# Side-chain swaps in a minibinder against a putative insertion sequence ATP-binding protein

The target was an orphan protein from Gammaproteobacteria, a putative insertion sequence ATP-binding protein (possibly one domain of it).

Target sequence: MSDAICRTFTKHGGNILLFGASGLGKTHIASSIGYGLIEQGHKVKFVAASAIVQQLQQAKRHLRLQDELVKLDKYSLLIVDDVGYVRKTEQETSVLFELIAHRYERHSMIITSNKSFEQWDELFEDSTMTVAAIDRLVHHATIIHCEGDSYRRKTALNKSK

Starting binder: SEAEDIARNADMTYKIDFVEEGVKMTLYLYRDSQGRKRVLVVVDGEMSKDLKERARYLTDVIANLYRASN

Here is the predicted structure of the unmutated complex.
Amino acid sequence: MSDAICRTFTKHGGNILLFGASGLGKTHIASSIGYGLIEQGHKVKFVAASAIVQQLQQAKRHLRLQDELVKLDKYSLLIVDDVGYVRKTEQETSVLFELIAHRYERHSMIITSNKSFEQWDELFEDSTMTVAAIDRLVHHATIIHCEGDSYRRKTALNKSK
Amino acid sequence: SEAEDIARNADMTYKIDFVEEGVKMTLYLYRDSQGRKRVLVVVDGEMSKDLKERARYLTDVIANLYRASN
């Protein structure tokens, strides 16, 4: 069962986009898929979106952005968690687009976001960059929308009783 | 529909939509009247063989996480 998703999911740089409010289990779903690929022998990196953006910005300032992007090629799956918490600046959104474009049709990404695509204009400097990023991400993507009461919120309420 | 009735009347914990290749699959994660954790799957559209395999895997992952939650 997991063999089919591993072969199909990673074959053409397929992506998974997980949307929903905080606490709806997006990170658990992403981690479970990552575990499945690790069990199949794939290299997987799990990173907060703000951390990878900061890392790539530092690389860009030192004229080593391409080298850093190439180093990430060893990961069949890159999980970028909580894109909605990335603060919008021209430099921050530029490196995220560079990451998406570099991996496009070569390697897979899972992106989790508390912001829908309609709100992604808030993440990128301009609408042209936003459209280009979304277009590349969704070309080979499974899109997952999570709705309902927060899993984390329900667990917290049960503990307080 | 049955799914619409469940969504309206059940103690809904989560609704999860999968969208790929123009096909929408919805998972309703809820507790029935006896408190048992249930998963209802509704598919709108025709799935390719590869999509069915991915959808089944993702459904299993989500169902296992839900059943393991408190």

Every structure and binding outcome here came from computation, not from experiment.

## 1. Mutant R56L+Y57W

The binder swaps R56L+Y57W reduced predicted binding, so the starting design remained the baseline. In binder helix 2, Y57 had rested against target M1 and I5, while R56 had no steady partner. The mutant could not be placed reliably. Tryptophan may have been too bulky, but neither swap was tested alone.

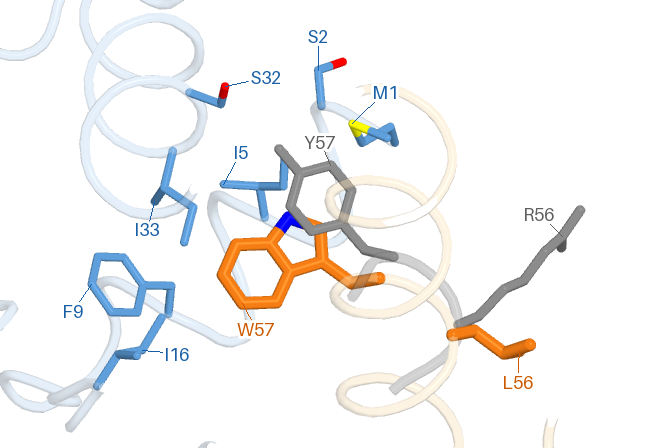
Y57W and R56L near target M1, I5 and I33, with old side chains gray, new ones orange and target residues blue. Only one of the repeated predictions is pictured each time, with dashes for its possible hydrogen bonds; the text goes by what most predictions agree on, which may be fewer bonds.

## 2. Mutant K15N+I16R+S69I

K15N+I16R+S69I was a far poorer predicted binder and was dropped. In strand 1, K15 had formed a backbone hydrogen bond and a salt bridge with target E147, and I16 had lain against target C146. Loop residue S69 lacked a lasting contact. No dependable pose emerged, perhaps because the swaps removed a paired charge and put another into a nonpolar contact.

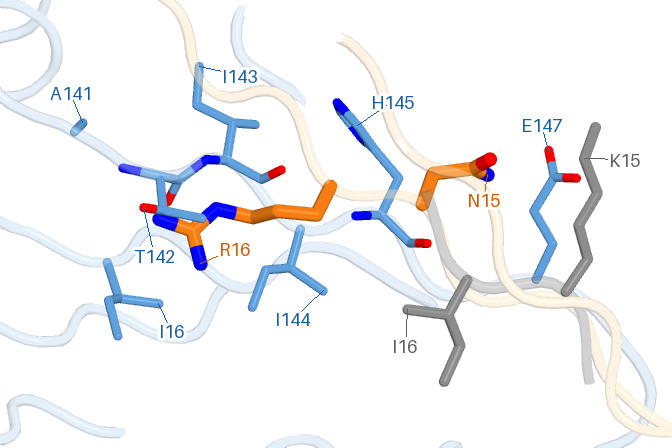
I16R and K15N laid onto the baseline pose, near target I144, H145 and E147.

## 3. Mutant Y14K+E53V+D60I

Y14K+E53V+D60I greatly underperformed in silico, and the baseline stood. Y14 in strand 1 had leaned on target L24, while E53 and D60 in helix 2 only grazed target A4 and M1. Lysine plausibly suited the leucine less than an aromatic ring did, though the mutant's placement was too uncertain to tell.

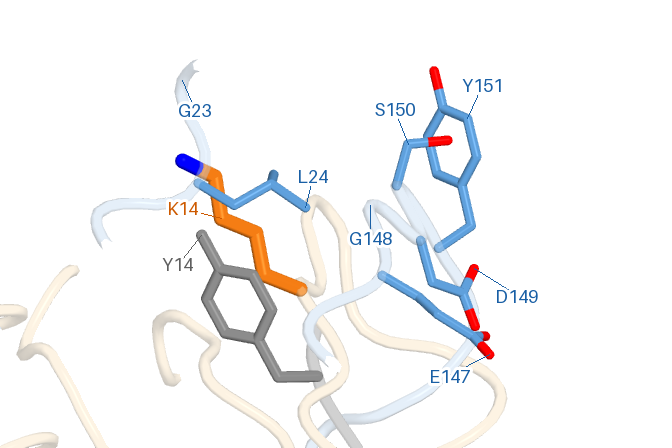
Y14K near target L24, G148 and D149.

## 4. Mutant Y14L+Y57M+D60M

Predicted binding was sharply reduced by Y14L+Y57M+D60M, which was discarded. The swaps replaced the rings that had met target L24, M1 and I5, along with the peripheral D60. All the replacements were hydrophobic, yet the complex was not confidently modelled, suggesting that shape mattered too.

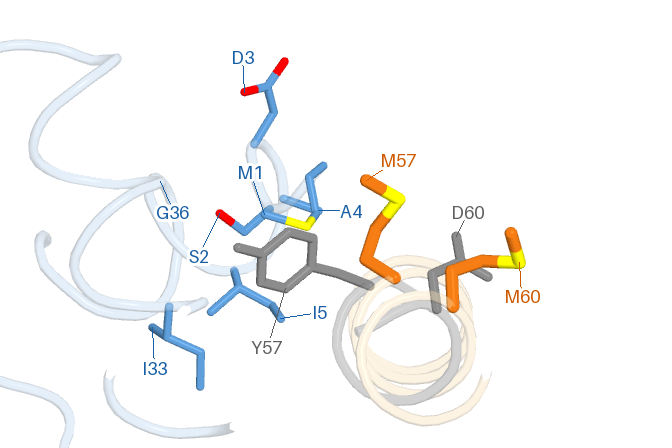
Y57M and D60M near target M1, I5 and I33.

## 5. Mutant E53D+L58K

E53D+L58K gave a much poorer predicted binder and was not kept. In helix 2, L58 had nestled against target I33, whereas E53 only brushed target A4. Burying a lysine charge beside isoleucine seemed the likelier cost, but there was no reliable pose to confirm it.

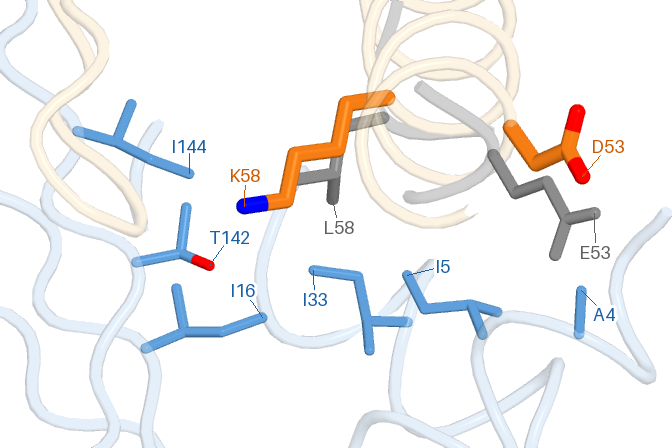
L58K and E53D laid onto the baseline pose, near target A4, I5 and I33.

## 6. Mutant Y57F+L58V+D60L

Y57F+L58V+D60L underperformed by a wide margin in silico and was dropped. Y57 lost its hydroxyl near target M1 and I5, L58 was shortened opposite target I33, and D60 lost its charge. The new contacts were uncertain. Valine, with its shorter reach and weaker preference for helices, may have loosened the fit.

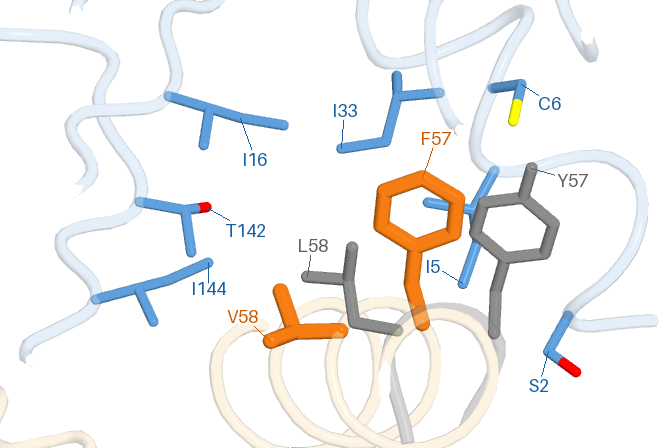
Y57F and L58V near target I5, I33 and I144.

## 7. Mutant M12I+I16T+R54L

With M12I+I16T+R54L, predicted binding was reduced and the baseline held. M12 had skimmed target K154, I16 had contacted target C146, and R54 had lain along target T8. The mutant found no trustworthy pose. A smaller, more polar threonine could have weakened the strand's packing, though its effect was not isolated.

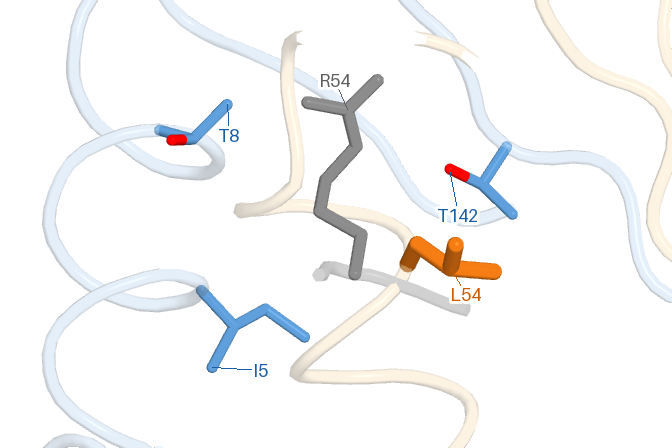
R54L laid onto the baseline pose, near target I5, T8 and T142.

## 8. Mutant D17E+L58V+V61I

D17E+L58V+V61I was a poorer predicted binder and was set aside. D17 had bonded to target H145 through its backbone, which glutamate could also do, and V61 had just reached target S32. With the placement unresolved, suspicion fell on L58V opposite target I33, a swap shared with mutant 6.

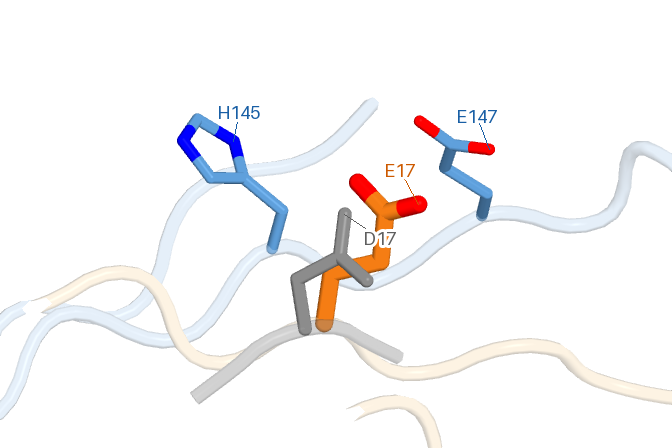
D17E near target H145 and E147.

## 9. Mutant D11E+E21D

D11E+E21D improved predicted binding and became the baseline. D11 in strand 1 had formed a salt bridge with target K154, but the longer E11 had no consistent partner. Loop position 21 had none before or after. The contacts did not explain the gain.

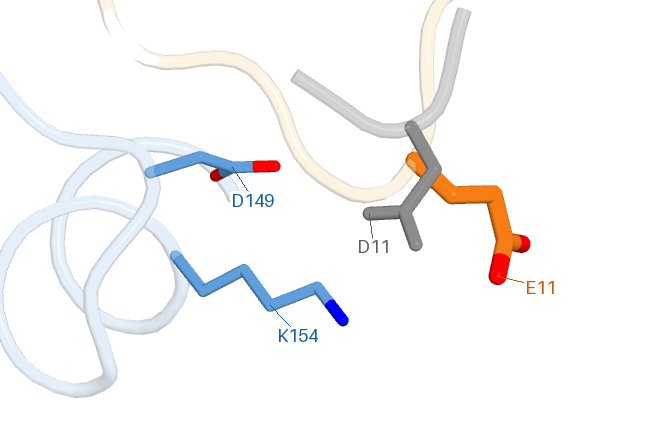
D11E near target D149 and K154.

## 10. Mutant A7R+L40R+R54E

A7R+L40R+R54E underperformed the new baseline in silico and was discarded. Of the replaced residues, only R54 had steadily engaged the target, at T8. The mutant's pose was unreliable. Arginine in place of the strand 3 leucine might have disturbed the binder's own fold.

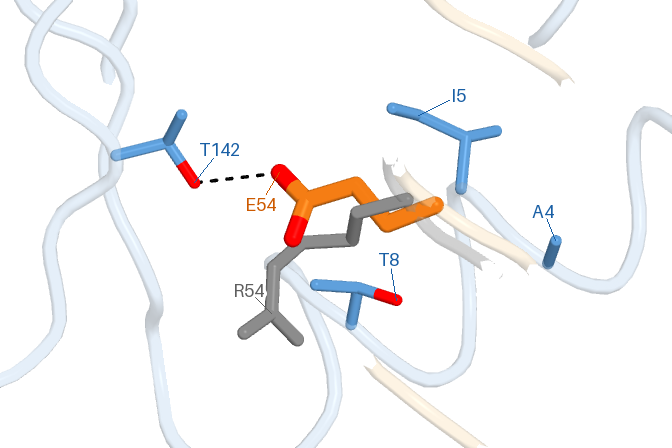
R54E near target A4, I5, T8 and T142.

## 11. Mutant Y14I+V19P+R54E

Y14I+V19P+R54E was a far better predicted binder and was carried forward as the baseline. Y14 had contacted target L24 and G148, whereas I14 met target C146. E54 exchanged arginine's contact with target T8 for packing against target I5 and a hydrogen bond to target T142. P19 lost valine's backbone bond to target I143 and only brushed that residue and target A141.

The pose shifted, sliding strand 1 by two residues. The T13 backbone now paired with target E147 instead of D149, and that of K15 with target H145 instead of E147. I16 left target C146, while M12 settled against target L24 and C146. Proline has no backbone NH to donate and may have favored this new register, but no swap was isolated.

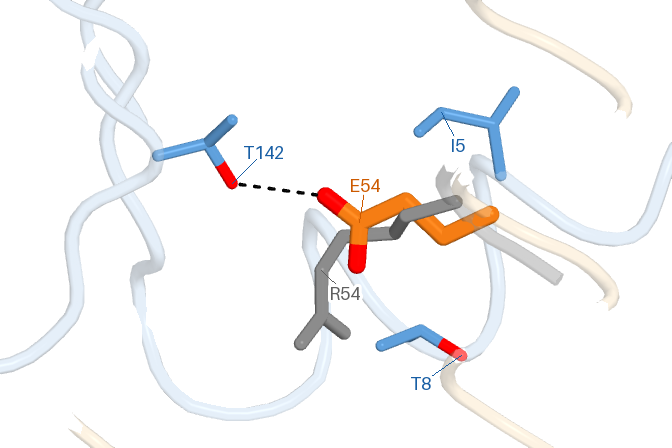
R54E near target I5, T8 and T142.

## 12. Mutant E11Y+E20F

Predicted binding was reduced with E11Y+E20F, so mutant 11 remained the baseline. Y11 lost the backbone bond to target D149 and merely grazed target G148. F20 gave up glutamate's hydrogen bond and packing with target H140. Closer contact between P19 and target A141 and T142 apparently did not compensate for these polar losses.

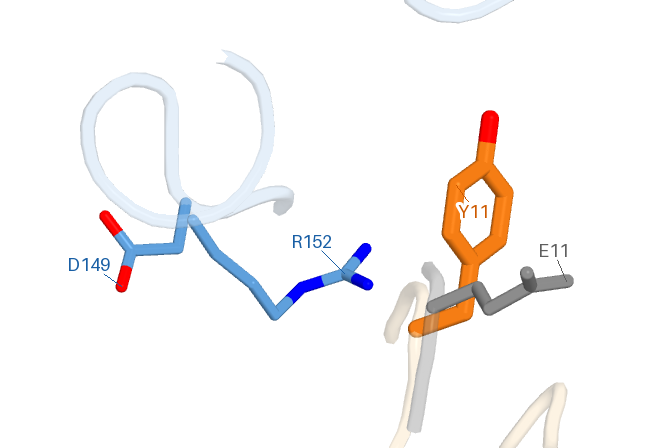
E11Y near target D149 and R152.

## 13. Mutant I14Y+E54R

I14Y+E54R left predicted binding essentially unchanged and was not adopted. Y14 kept the contact with target C146, reached target I29 and hydrogen-bonded to the backbone of target L24. R54 lost the bond to target T142 but spread across target A4, I5 and T8. V61 also closed on target I29, while M12 left target C146. That both reversions were tolerated pointed to V19P as the likely source of mutant 11's gain.

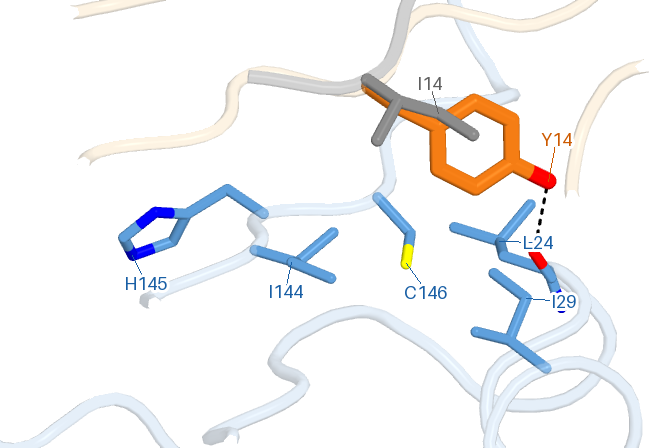
I14Y near target L24, I29 and C146.

## 14. Mutant A7R+A10P+S48D

A7R+A10P+S48D roughly matched the baseline in silico and did not replace it. Position 7 in helix 1 and loop position 48 had no steady target partners either way. Loop position 10 traded a glancing contact with target D149 for one with target R152. These sites were probably too peripheral to matter.

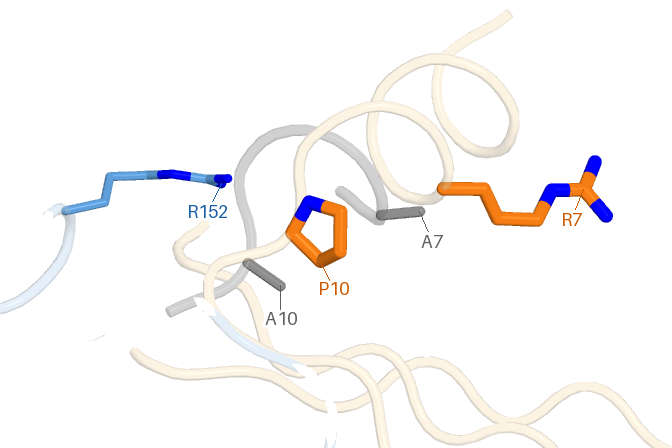
A10P and A7R near target R152.

## 15. Mutant D60Q+N64Y

Predicted binding was about the same with D60Q+N64Y, and the baseline stayed. Neither helix 2 position engaged the target consistently before or after, which likely explained why removing a charge and adding a ring made little difference.

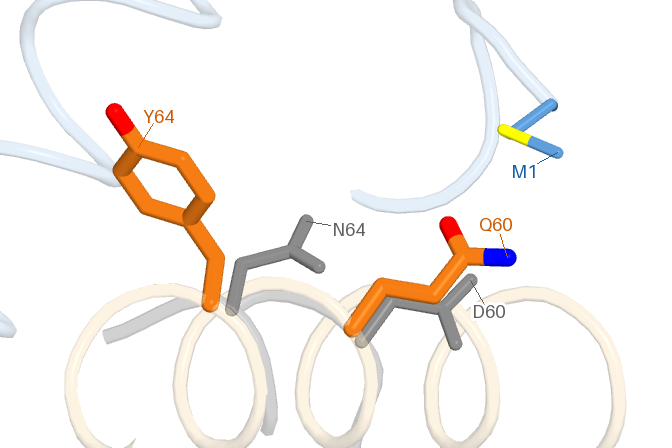
D60Q and N64Y with target M1.

## 16. Mutant V61I+L65Q

V61I+L65Q was a comparable predicted binder and was not retained. In helix 2, the larger I61 pressed against target I29, S32 and I33, where valine had only skimmed the first two. Q65 stayed against target H28 and added a hydrogen bond to it, but lost target I29. E20 also lost its packing with target H140. Gains and losses may have cancelled.

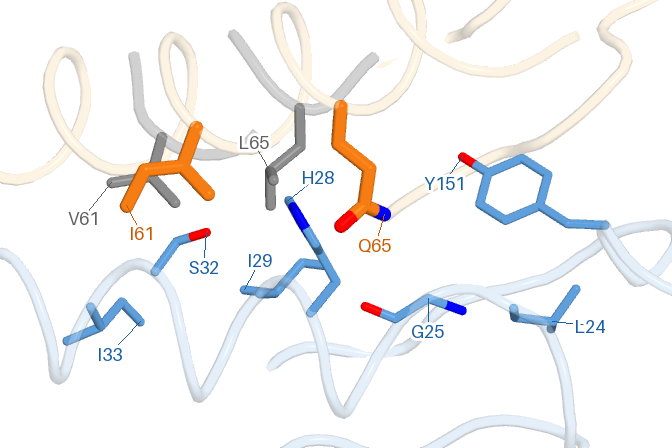
L65Q and V61I near target H28, I29, S32 and I33.

## 17. Mutant E11I+T13I+E54Q

E11I+T13I+E54Q performed on a par with the baseline in silico and was left aside. I13 preserved the backbone bond to target E147, which needed no threonine hydroxyl. I11 lost the bond to target D149, Q54 kept target I5 but lost the bond to target T142, and M12 slipped off target C146. None of the lost contacts seemed essential, hinting that E20F was the costlier swap in mutant 12.

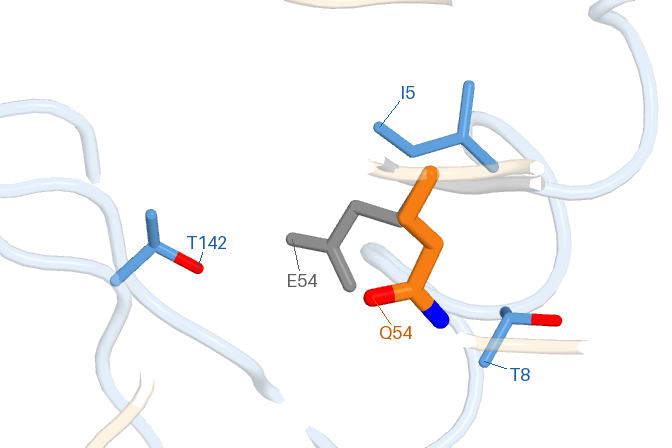
E54Q near target I5, T8 and T142.

## 18. Mutant E54Y+N64K

After E54Y+N64K, predicted binding was effectively unchanged, and the baseline held. Like glutamate, Y54 lay against target I5 and hydrogen-bonded to target T142. Its extra packing with target T8 and T142 brought no evident benefit. Position 64 still had no steady partner.

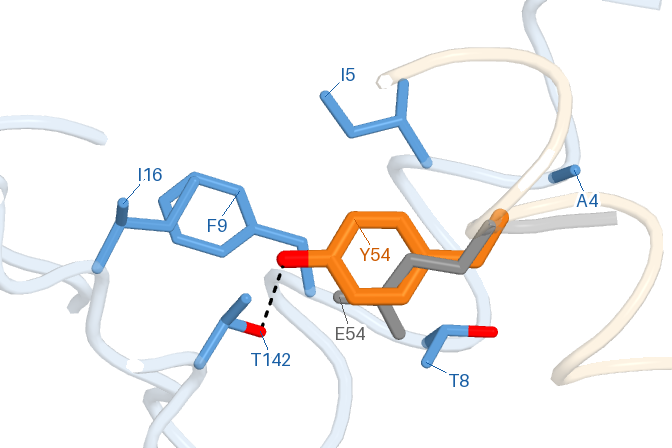
E54Y near target I5, T8 and T142.

## Final design

The best design was mutant 11, carrying D11E+Y14I+V19P+E21D+R54E relative to the start. It was a far better predicted binder than the starting design, with a confidently modelled interface.

Final binder: SEAEDIARNAEMTIKIDFPEDGVKMTLYLYRDSQGRKRVLVVVDGEMSKDLKEEARYLTDVIANLYRASN

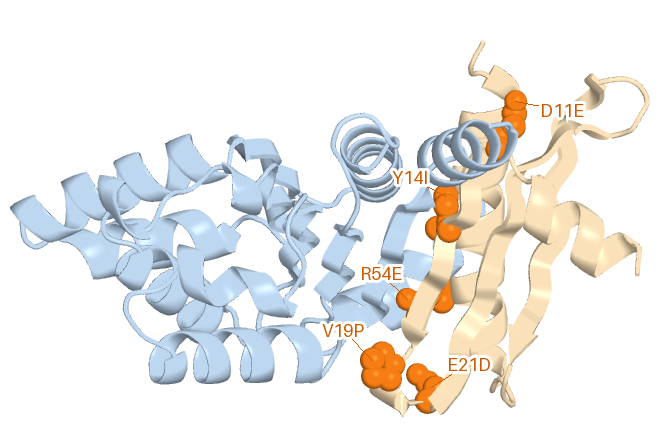
The final complex, with the target pale blue, the binder pale orange and side chains that differ from the start as orange spheres.

## What this target wanted from a binder

The predictions favored a binder strand whose backbone at positions 11, 13, 15 and 17 paired with target D149, E147, H145 and I143, a register probably encouraged by P19. Between these, hydrophobic M12, I14, I16 and F18 covered target L24, C146, I144 and T142, and tyrosine also served at 14. Charged side chains added polar links: K15 with target E147, E20 with target H140, and E53 with target R7.

On helix 2, the predictions favored aromatic Y57 and aliphatic L58 and I62 against target I5, I33 and I29. L65 met target H28 and I29, with glutamine tolerated there alongside V61I. Once P19 was present, position 54 accepted glutamate, arginine, glutamine or tyrosine, all long enough to reach target I5.

The predictions disfavored mutants that put positive charges at binder positions 14, 16 or 58, shortened I16 or L58, replaced Y57, or put phenylalanine at 20. Each caution came from combined swaps, and all but the last from the earlier strand register.